The target was an ArsR family transcriptional regulator from Mycetocola.

Target sequence: MLTIASRVDVMNRLGRAMADPTRSRILMMLLDAPSYPAVLSRELELTRSNVSNHLSCLRDCGIVVAEPEGRQTRYEIADPHLTAALNMLVEITLAVDENAACIDPACAVPGCCEPGADA

Starting antibody Fv, with each chain numbered sequentially: VH: QVQLQESGPGLVAPSQSLSITCTVSGFLLETADMNWVRQPPGKGLEWLGMIYGSGDTSYNSALKSRLSISKDNSKSQVFLKMNSLHTDDTARYYCARLHQYAFNYWGQGTTLTVSS VL: DIVLTQSPASLSASVGETVTITCRASGNIDKKLAWYQQKQGKSPQLLVYYADILADGVPSRFSGSGSGTQYSLKINSLQPDDFGSYYCQHSDGYISTFGGGTKLEIK

A model of the two together, with the target as the first chain:
Amino acid sequence: MLTIASRVDVMNRLGRAMADPTRSRILMMLLDAPSYPAVLSRELELTRSNVSNHLSCLRDCGIVVAEPEGRQTRYEIADPHLTAALNMLVEITLAVDENAACIDPACAVPGCCEPGADA
Amino acid sequence: QVQLQESGPGLVAPSQSLSITCTVSGFLLETADMNWVRQPPGKGLEWLGMIYGSGDTSYNSALKSRLSISKDNSKSQVFLKMNSLHTDDTARYYCARLHQYAFNYWGQGTTLTVSS
Amino acid sequence: DIVLTQSPASLSASVGETVTITCRASGNIDKKLAWYQQKQGKSPQLLVYYADILADGVPSRFSGSGSGTQYSLKINSLQPDDFGSYYCQHSDGYISTFGGGTKLEIK
């Protein structure tokens, strides 16, 4: 049964989806058009199983929908508002230190990745 | 840069067949939902049909018996064929790309006149 | 098949006025409705899609709204460049249809 996710849950699901470089590349492909596992595999130089696993993750997060189309499965972003938002996000410029970790599970910064750290 | 350009015969006699080509660039035709829309002089827009990225088609039910849409991904071309032309088929014919339930890109259109 | 009834068929308004064009669907279309502007001799241009999302480059004085079977396009502070014809359109991703159009004329 499908329900409407809370706004915080939407933000968290999107964060988890985009935290993987391969899923981000797949989402970028879907911004301009729906796509198919065979096309994504070819264009992104990924295996069919890798693409299918990531599409399943995106579908389970509610980010993409899948629909049969002939012998293929068509995937597209579930909500046009999400497509609009992602198109704005890709215009963002970040100044980054390539040597600094960004919210890394093995983060060395004291208190950074642990809730309730002592003062 | 997304571009769509229609080309066709311009003038055709009644009972003959129409063939119009839409040449596209700036996107992967293999994933695009390409549509044909026509507009008779001084009248509104009429959707004719669509070819999905996969190659499946859907058509306006009133015209389905006379229409065929196909494509060649390697040439970046979409084709509209219409049989048994009438003078009522006189119109400007557009190709357009459907995305998120709307036609976000349109060609300039090509005019077909059906006359003796 | 969904039928779109667009009203009014023609409309006259002055520069600076606010106008509203409506589109009624014969059944629930779940916000899958778009609005186009067509100037004389030109191709249609997308203004609004999914009922209320403004297309890239469209001025914010255009807005769309609606749900279910009732949809509207609103143009605030009408400019001389806004006259022309307006069409609503529905697609379910399989079949598409257009409203009959509204001709907007400047007084």

All structures and changes in binding described here were computed, and none was checked by measurement.

## Step 1: Leu28 and Tyr50

Changing heavy-chain Leu28 to Phe and light-chain Tyr50 to Ser was predicted to be strongly deleterious. In the starting design, the first template, Leu28 lay against target Glu43, and Tyr50 covered target Pro80 and His81. The variant could not be placed reliably. Serine probably left that ring-shaped surface uncovered, although the bulkier Phe28 may also have contributed.

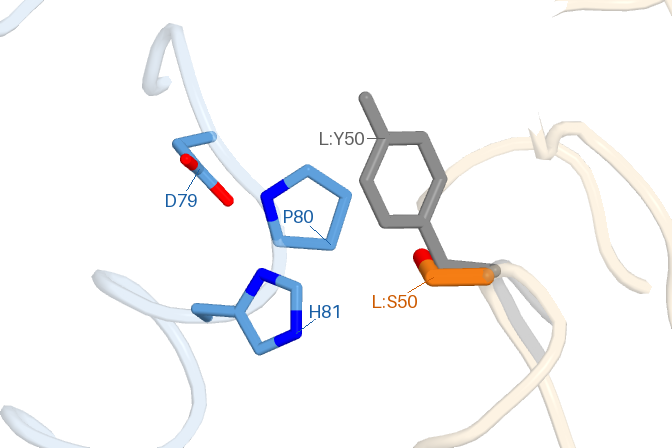
Light-chain Tyr50 to Ser, overlaid on the earlier pose near target Asp79, Pro80 and His81, with the old side chain gray, the new one orange and the target blue. Throughout, dashed lines are the polar contacts of just the one model drawn; only those that persist from model to model count as bonds in the text.

## Step 2: Glu30 and Ser54

With heavy-chain Glu30 changed to Gly and Ser54 to Asp, the design was expected to be a much weaker binder. Glu30 had touched target Val39 and formed a salt bridge with Arg42, while Ser54 had hydrogen-bonded to target Tyr36 and Glu69. No dependable pose emerged. Glycine could not supply the salt bridge, and aspartate may have been repelled by Glu69.

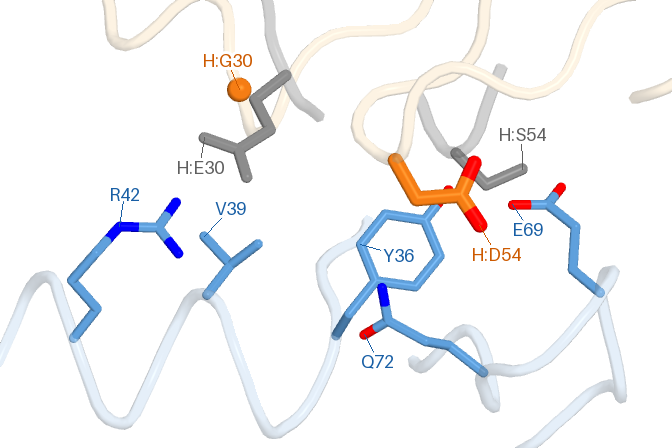
Heavy-chain Glu30 to Gly and Ser54 to Asp, with target Tyr36, Val39, Arg42 and Glu69.

## Step 3: Thr31

Heavy-chain Thr31 to Phe was predicted to be highly deleterious. The small threonine had nestled against target Ser35, Tyr36 and Val39. The variant's placement was uncertain, but the site plausibly lacked room for a ring.

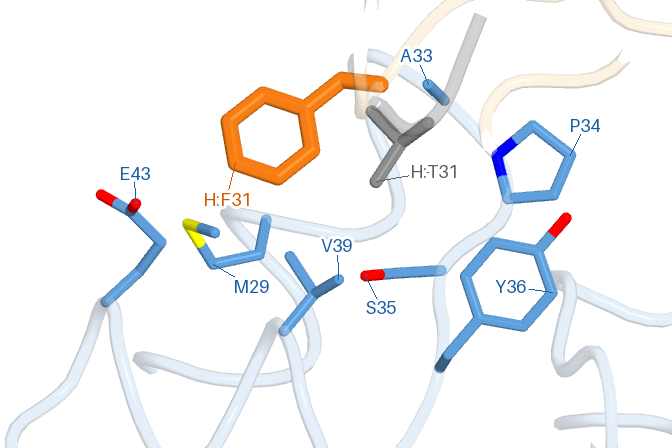
Heavy-chain Thr31 to Phe, with target Ser35, Tyr36 and Val39.

## Step 4: Tyr94

Changing light-chain Tyr94 to Lys gave a design expected to be a stronger binder. Neither side chain in this CDR-L3 position touched the target consistently. Elsewhere, heavy-chain Gln100 gained a hydrogen bond to the backbone of target Ile77, so the benefit may have been indirect. This variant became the template.

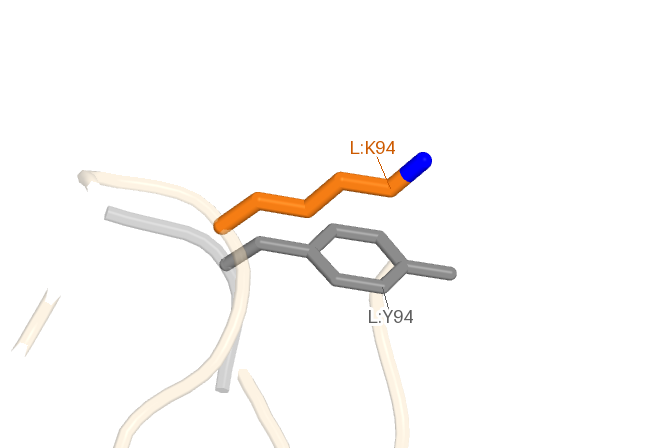
Light-chain Tyr94 to Lys, with no target residue near enough to draw.

## Step 5: Ser54 and Tyr101

Heavy-chain Ser54 to Val, together with Tyr101 to Phe, was predicted to be deleterious. Valine, lacking a hydroxyl, lost serine's hydrogen bonding and only grazed target Glu69 and Gln72. Phe101 made less contact with target Pro80 than tyrosine had. Heavy-chain Asp56 also lost its bond to the target Gly70 backbone and sat near the like-charged Glu69, suggesting that CDR-H2 had slipped. The template was kept.

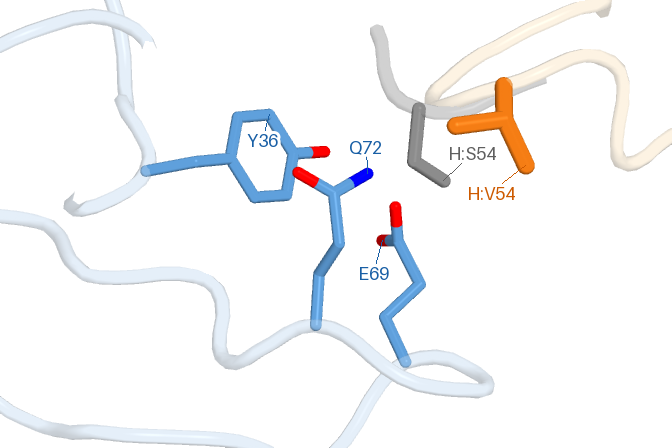
Heavy-chain Ser54 to Val, with target Tyr36, Glu69 and Gln72.

## Step 6: Glu30

A much weaker binder was expected from changing heavy-chain Glu30 to Tyr. Tyrosine still touched target Val39 and hydrogen-bonded to Glu43, but the salt bridge with Arg42 disappeared, as did two CDR-H3 contacts. Since this change came alone, it suggested that a neutral hydrogen bond was a poor substitute for the charge pair.

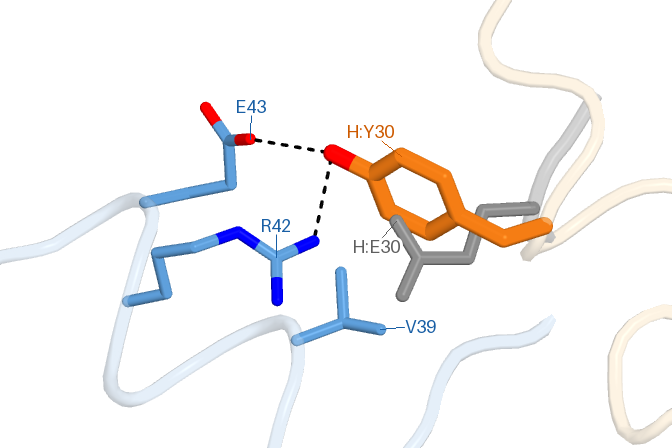
Heavy-chain Glu30 to Tyr, with target Val39, Arg42 and Glu43.

## Step 7: Glu30 and Tyr101

Combining heavy-chain Glu30 to Gly with Tyr101 to Trp was predicted to be severely deleterious. The larger ring reached beyond target Pro80 to Glu76 and Ala78. However, Gly30 gave up the Arg42 salt bridge, and neighboring heavy-chain Thr31 lost its hold on target Ser35, Tyr36 and Val39. Loosening of CDR-H1 probably outweighed anything tryptophan added.

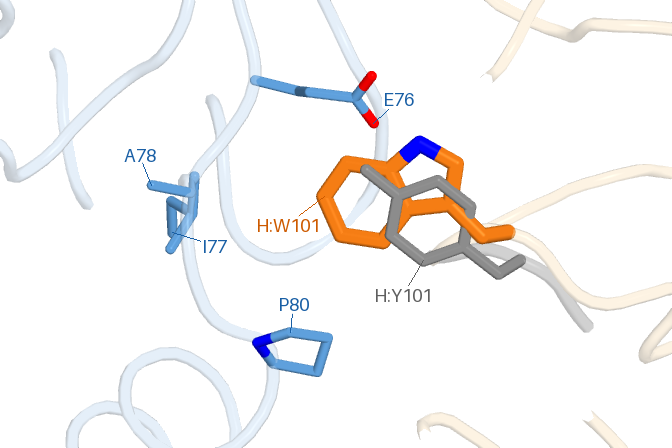
Heavy-chain Tyr101 to Trp, with target Glu76, Ala78 and Pro80.

## Step 8: Ser54 and Gln100

After heavy-chain Ser54 was changed to Asn and Gln100 to Arg, the design was expected to be a far weaker binder. Ser54 had bonded to target Tyr36 and Glu69, while Gln100 had bonded to the target Ile77 backbone and Thr83 and rested on Pro80. No reliable pose was found. Either longer side chain could have upset a closely spaced set of hydrogen bonds.

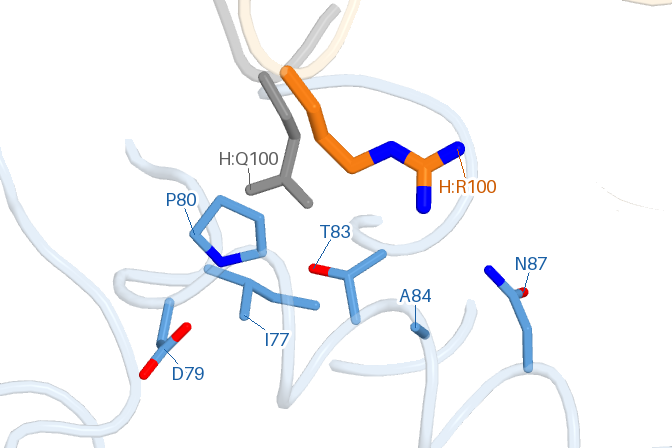
Heavy-chain Gln100 to Arg, with target Ile77, Pro80 and Thr83.

## Step 9: Ser58

Heavy-chain Ser58 to Asn was predicted to be neutral. Neither residue made lasting contact with the target, which probably explained the tolerance. The template kept serine.

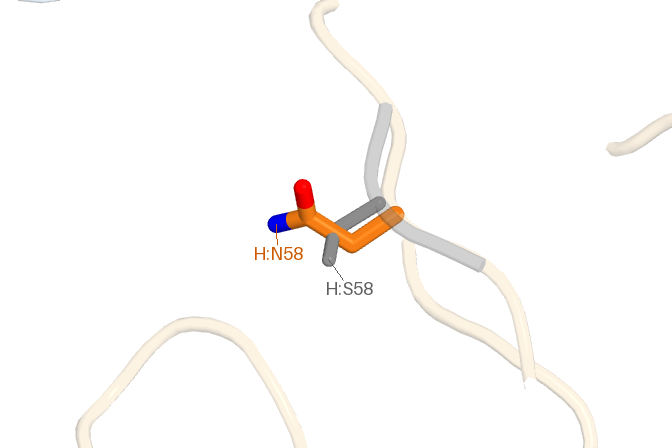
Heavy-chain Ser58 to Asn, with no target residue within drawing range.

## Step 10: His99 and Gln100

Changing heavy-chain His99 to Ser and Gln100 to Tyr was predicted to be strongly deleterious. Histidine had lain against target Asp32 and Ala33, whereas serine only brushed Asp32. Tyr100 still covered target Pro80 and Thr83, but traded glutamine's bonds to Ile77 and Thr83 for one to the Leu30 backbone. Heavy-chain Tyr101 also left Pro80. CDR-H3 appeared to have lost both packing and polar anchoring.

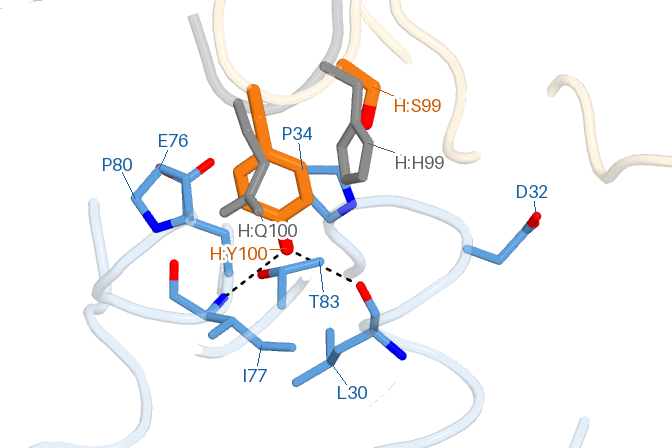
Heavy-chain His99 to Ser and Gln100 to Tyr, with target Leu30, Asp32, Ile77, Pro80 and Thr83.

## Step 11: Arg97

For heavy-chain Arg97 to Lys, the predicted effect was neutral. Arginine had only skimmed target Asp32. Lysine kept the positive charge and hydrogen-bonded to that residue's backbone, while heavy-chain His99 gained a bond to the target Leu31 backbone. These extra bonds brought no evident advantage, and the template retained arginine.

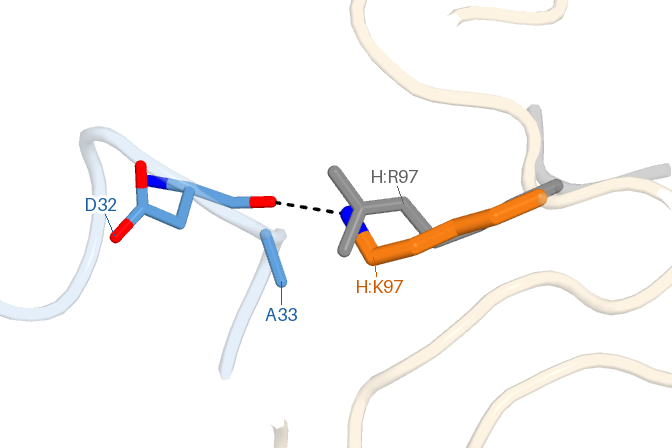
Heavy-chain Arg97 to Lys, with target Asp32 and Ala33.

## Step 12: Gln100 and Tyr49

Heavy-chain Gln100 to Ser with light-chain Tyr49 to Asn yielded what was expected to be a much weaker binder. Ser100 touched target Pro80 but seemed too short to bond to Ile77 and Thr83. In the framework, Asn49 lost tyrosine's slight contact with target Pro80 and Ala84. The missing glutamine bonds were the likelier cause, though the changes were not separated.

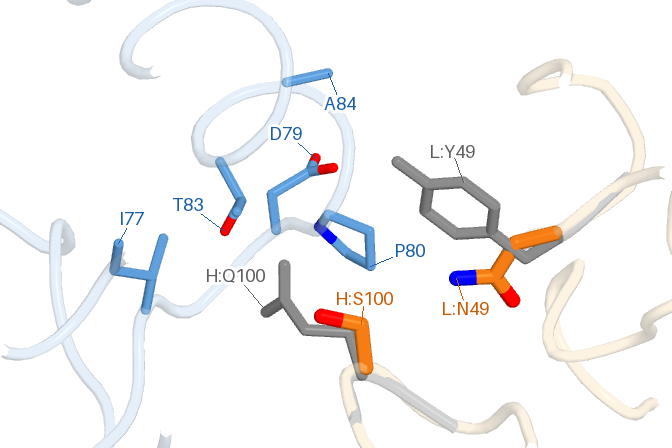
Heavy-chain Gln100 to Ser and light-chain Tyr49 to Asn, with target Ile77, Pro80, Thr83 and Ala84.

## Step 13: Tyr101 and Tyr50

Changing heavy-chain Tyr101 to His and light-chain Tyr50 to Phe was predicted to be neutral. Phe50 covered target Pro80 and His81 as tyrosine had, suggesting that the ring mattered more than its hydroxyl. His101 lost contact with Pro80 at no apparent net cost. Neither change was carried forward.

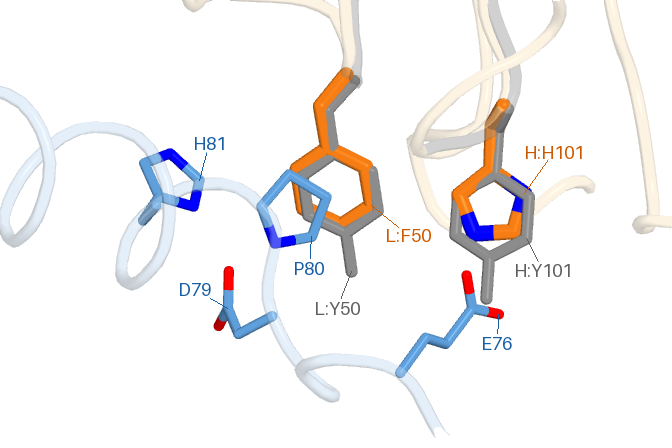
Heavy-chain Tyr101 to His and light-chain Tyr50 to Phe, with target Pro80 and His81.

## Step 14: Thr31 and Ser54

A far weaker binder was expected when heavy-chain Thr31 was changed to Ile and Ser54 to Phe. Ile31 kept target Tyr36 and Val39 but exchanged Ser35 for Ala33. Phe54 lay against target Tyr36 and Gln72, without serine's bonds to Glu69. Heavy-chain Asp56 and Gln100 lost their hydrogen bonds too, so the added hydrophobic bulk may have shifted the whole interface.

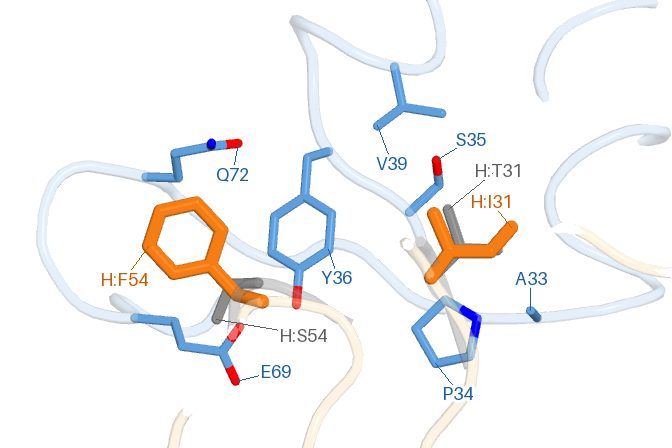
Heavy-chain Thr31 to Ile and Ser54 to Phe, with target Ala33, Ser35, Tyr36, Val39, Glu69 and Gln72.

## Step 15: Tyr52 and His99

Changing heavy-chain Tyr52 to Phe and His99 to Tyr was predicted to be beneficial. Phe52 rested on target Glu69 as before. Tyr99 kept histidine's contacts with target Asp32 and Ala33, extended to Pro34 and Glu76, and hydrogen-bonded to the Leu30 backbone. Heavy-chain Ser54 and Tyr101 lost their packing on target Tyr36 and Pro80, respectively. The longer reach of Tyr99 was a plausible source of the gain, but it was not tested alone. Both changes entered the template.

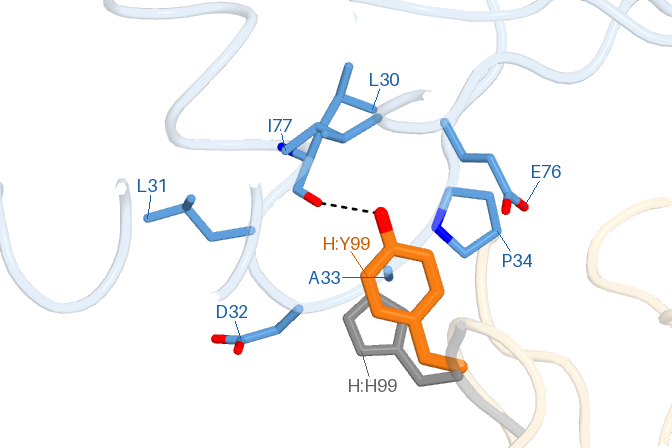
Heavy-chain His99 to Tyr, with target Leu30, Asp32, Ala33, Pro34 and Glu76.

## Step 16: Phe52 and Ser58

Heavy-chain Phe52 to Arg with Ser58 to Asn was predicted to be neutral. Arginine added salt bridges with target Glu67 and Glu69, and light-chain Lys94 also paired with Glu67, while Asn58 stayed off the target. However, Arg52 approached target Arg74, and heavy-chain Asp56 neared Glu69. Attraction and repulsion may have cancelled on this mixed-charge surface. The template stood.

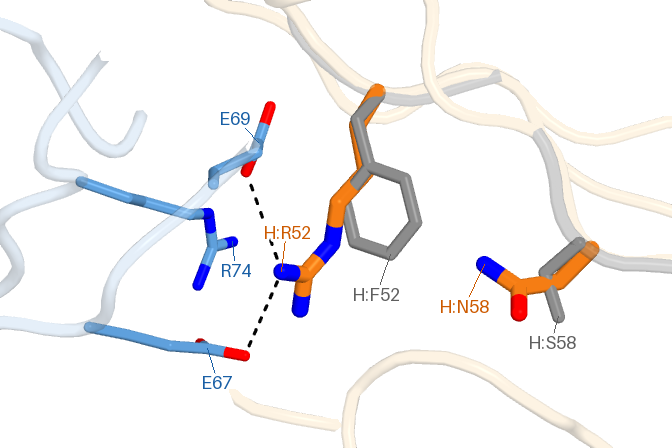
Heavy-chain Phe52 to Arg and Ser58 to Asn, with target Glu67, Glu69 and Arg74.

## What the predictions favored

The best design came from step 15 and carried light-chain Tyr94 to Lys, heavy-chain Tyr52 to Phe and heavy-chain His99 to Tyr. It had a confidently modelled interface and was expected to be a much stronger binder than the starting design.

Final sequence: VH: QVQLQESGPGLVAPSQSLSITCTVSGFLLETADMNWVRQPPGKGLEWLGMIFGSGDTSYNSALKSRLSISKDNSKSQVFLKMNSLHTDDTARYYCARLYQYAFNYWGQGTTLTVSS VL: DIVLTQSPASLSASVGETVTITCRASGNIDKKLAWYQQKQGKSPQLLVYYADILADGVPSRFSGSGSGTQYSLKINSLQPDDFGSYYCQHSDGKISTFGGGTKLEIK

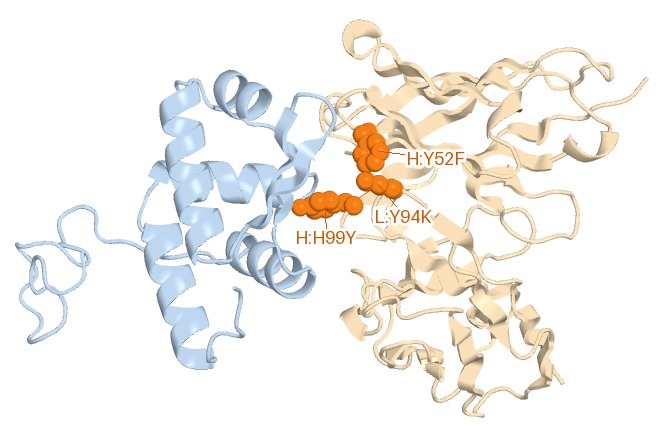
The final complex, with the target pale blue, the binder pale orange and the changed side chains as orange spheres.

On the heavy chain, the predictions favored an acidic Glu30 opposite target Arg42 and a compact Thr31 against target Ser35, Tyr36 and Val39. They also favored a small, polar Ser54 at target Glu69, a Tyr99 ring along the target's Asp32 to Pro34 loop, and the Gln100 amide bonding to target Ile77 and Thr83. The evidence for these last three came from paired changes. Heavy-chain Asp33 formed a salt bridge with target Arg74 but was never varied.

On the light chain, an aromatic residue at position 50 appeared to suit target Pro80 and His81, supported by the unvaried Asp52 and Ile53. Lysine was preferred to tyrosine at position 94, despite making no steady contact in the best design.

The changes to avoid on the heavy chain were removing the charge at 30, adding bulk at 31 or 54, and replacing Gln100. Extra contacts that came at the expense of these anchors were never predicted to strengthen binding.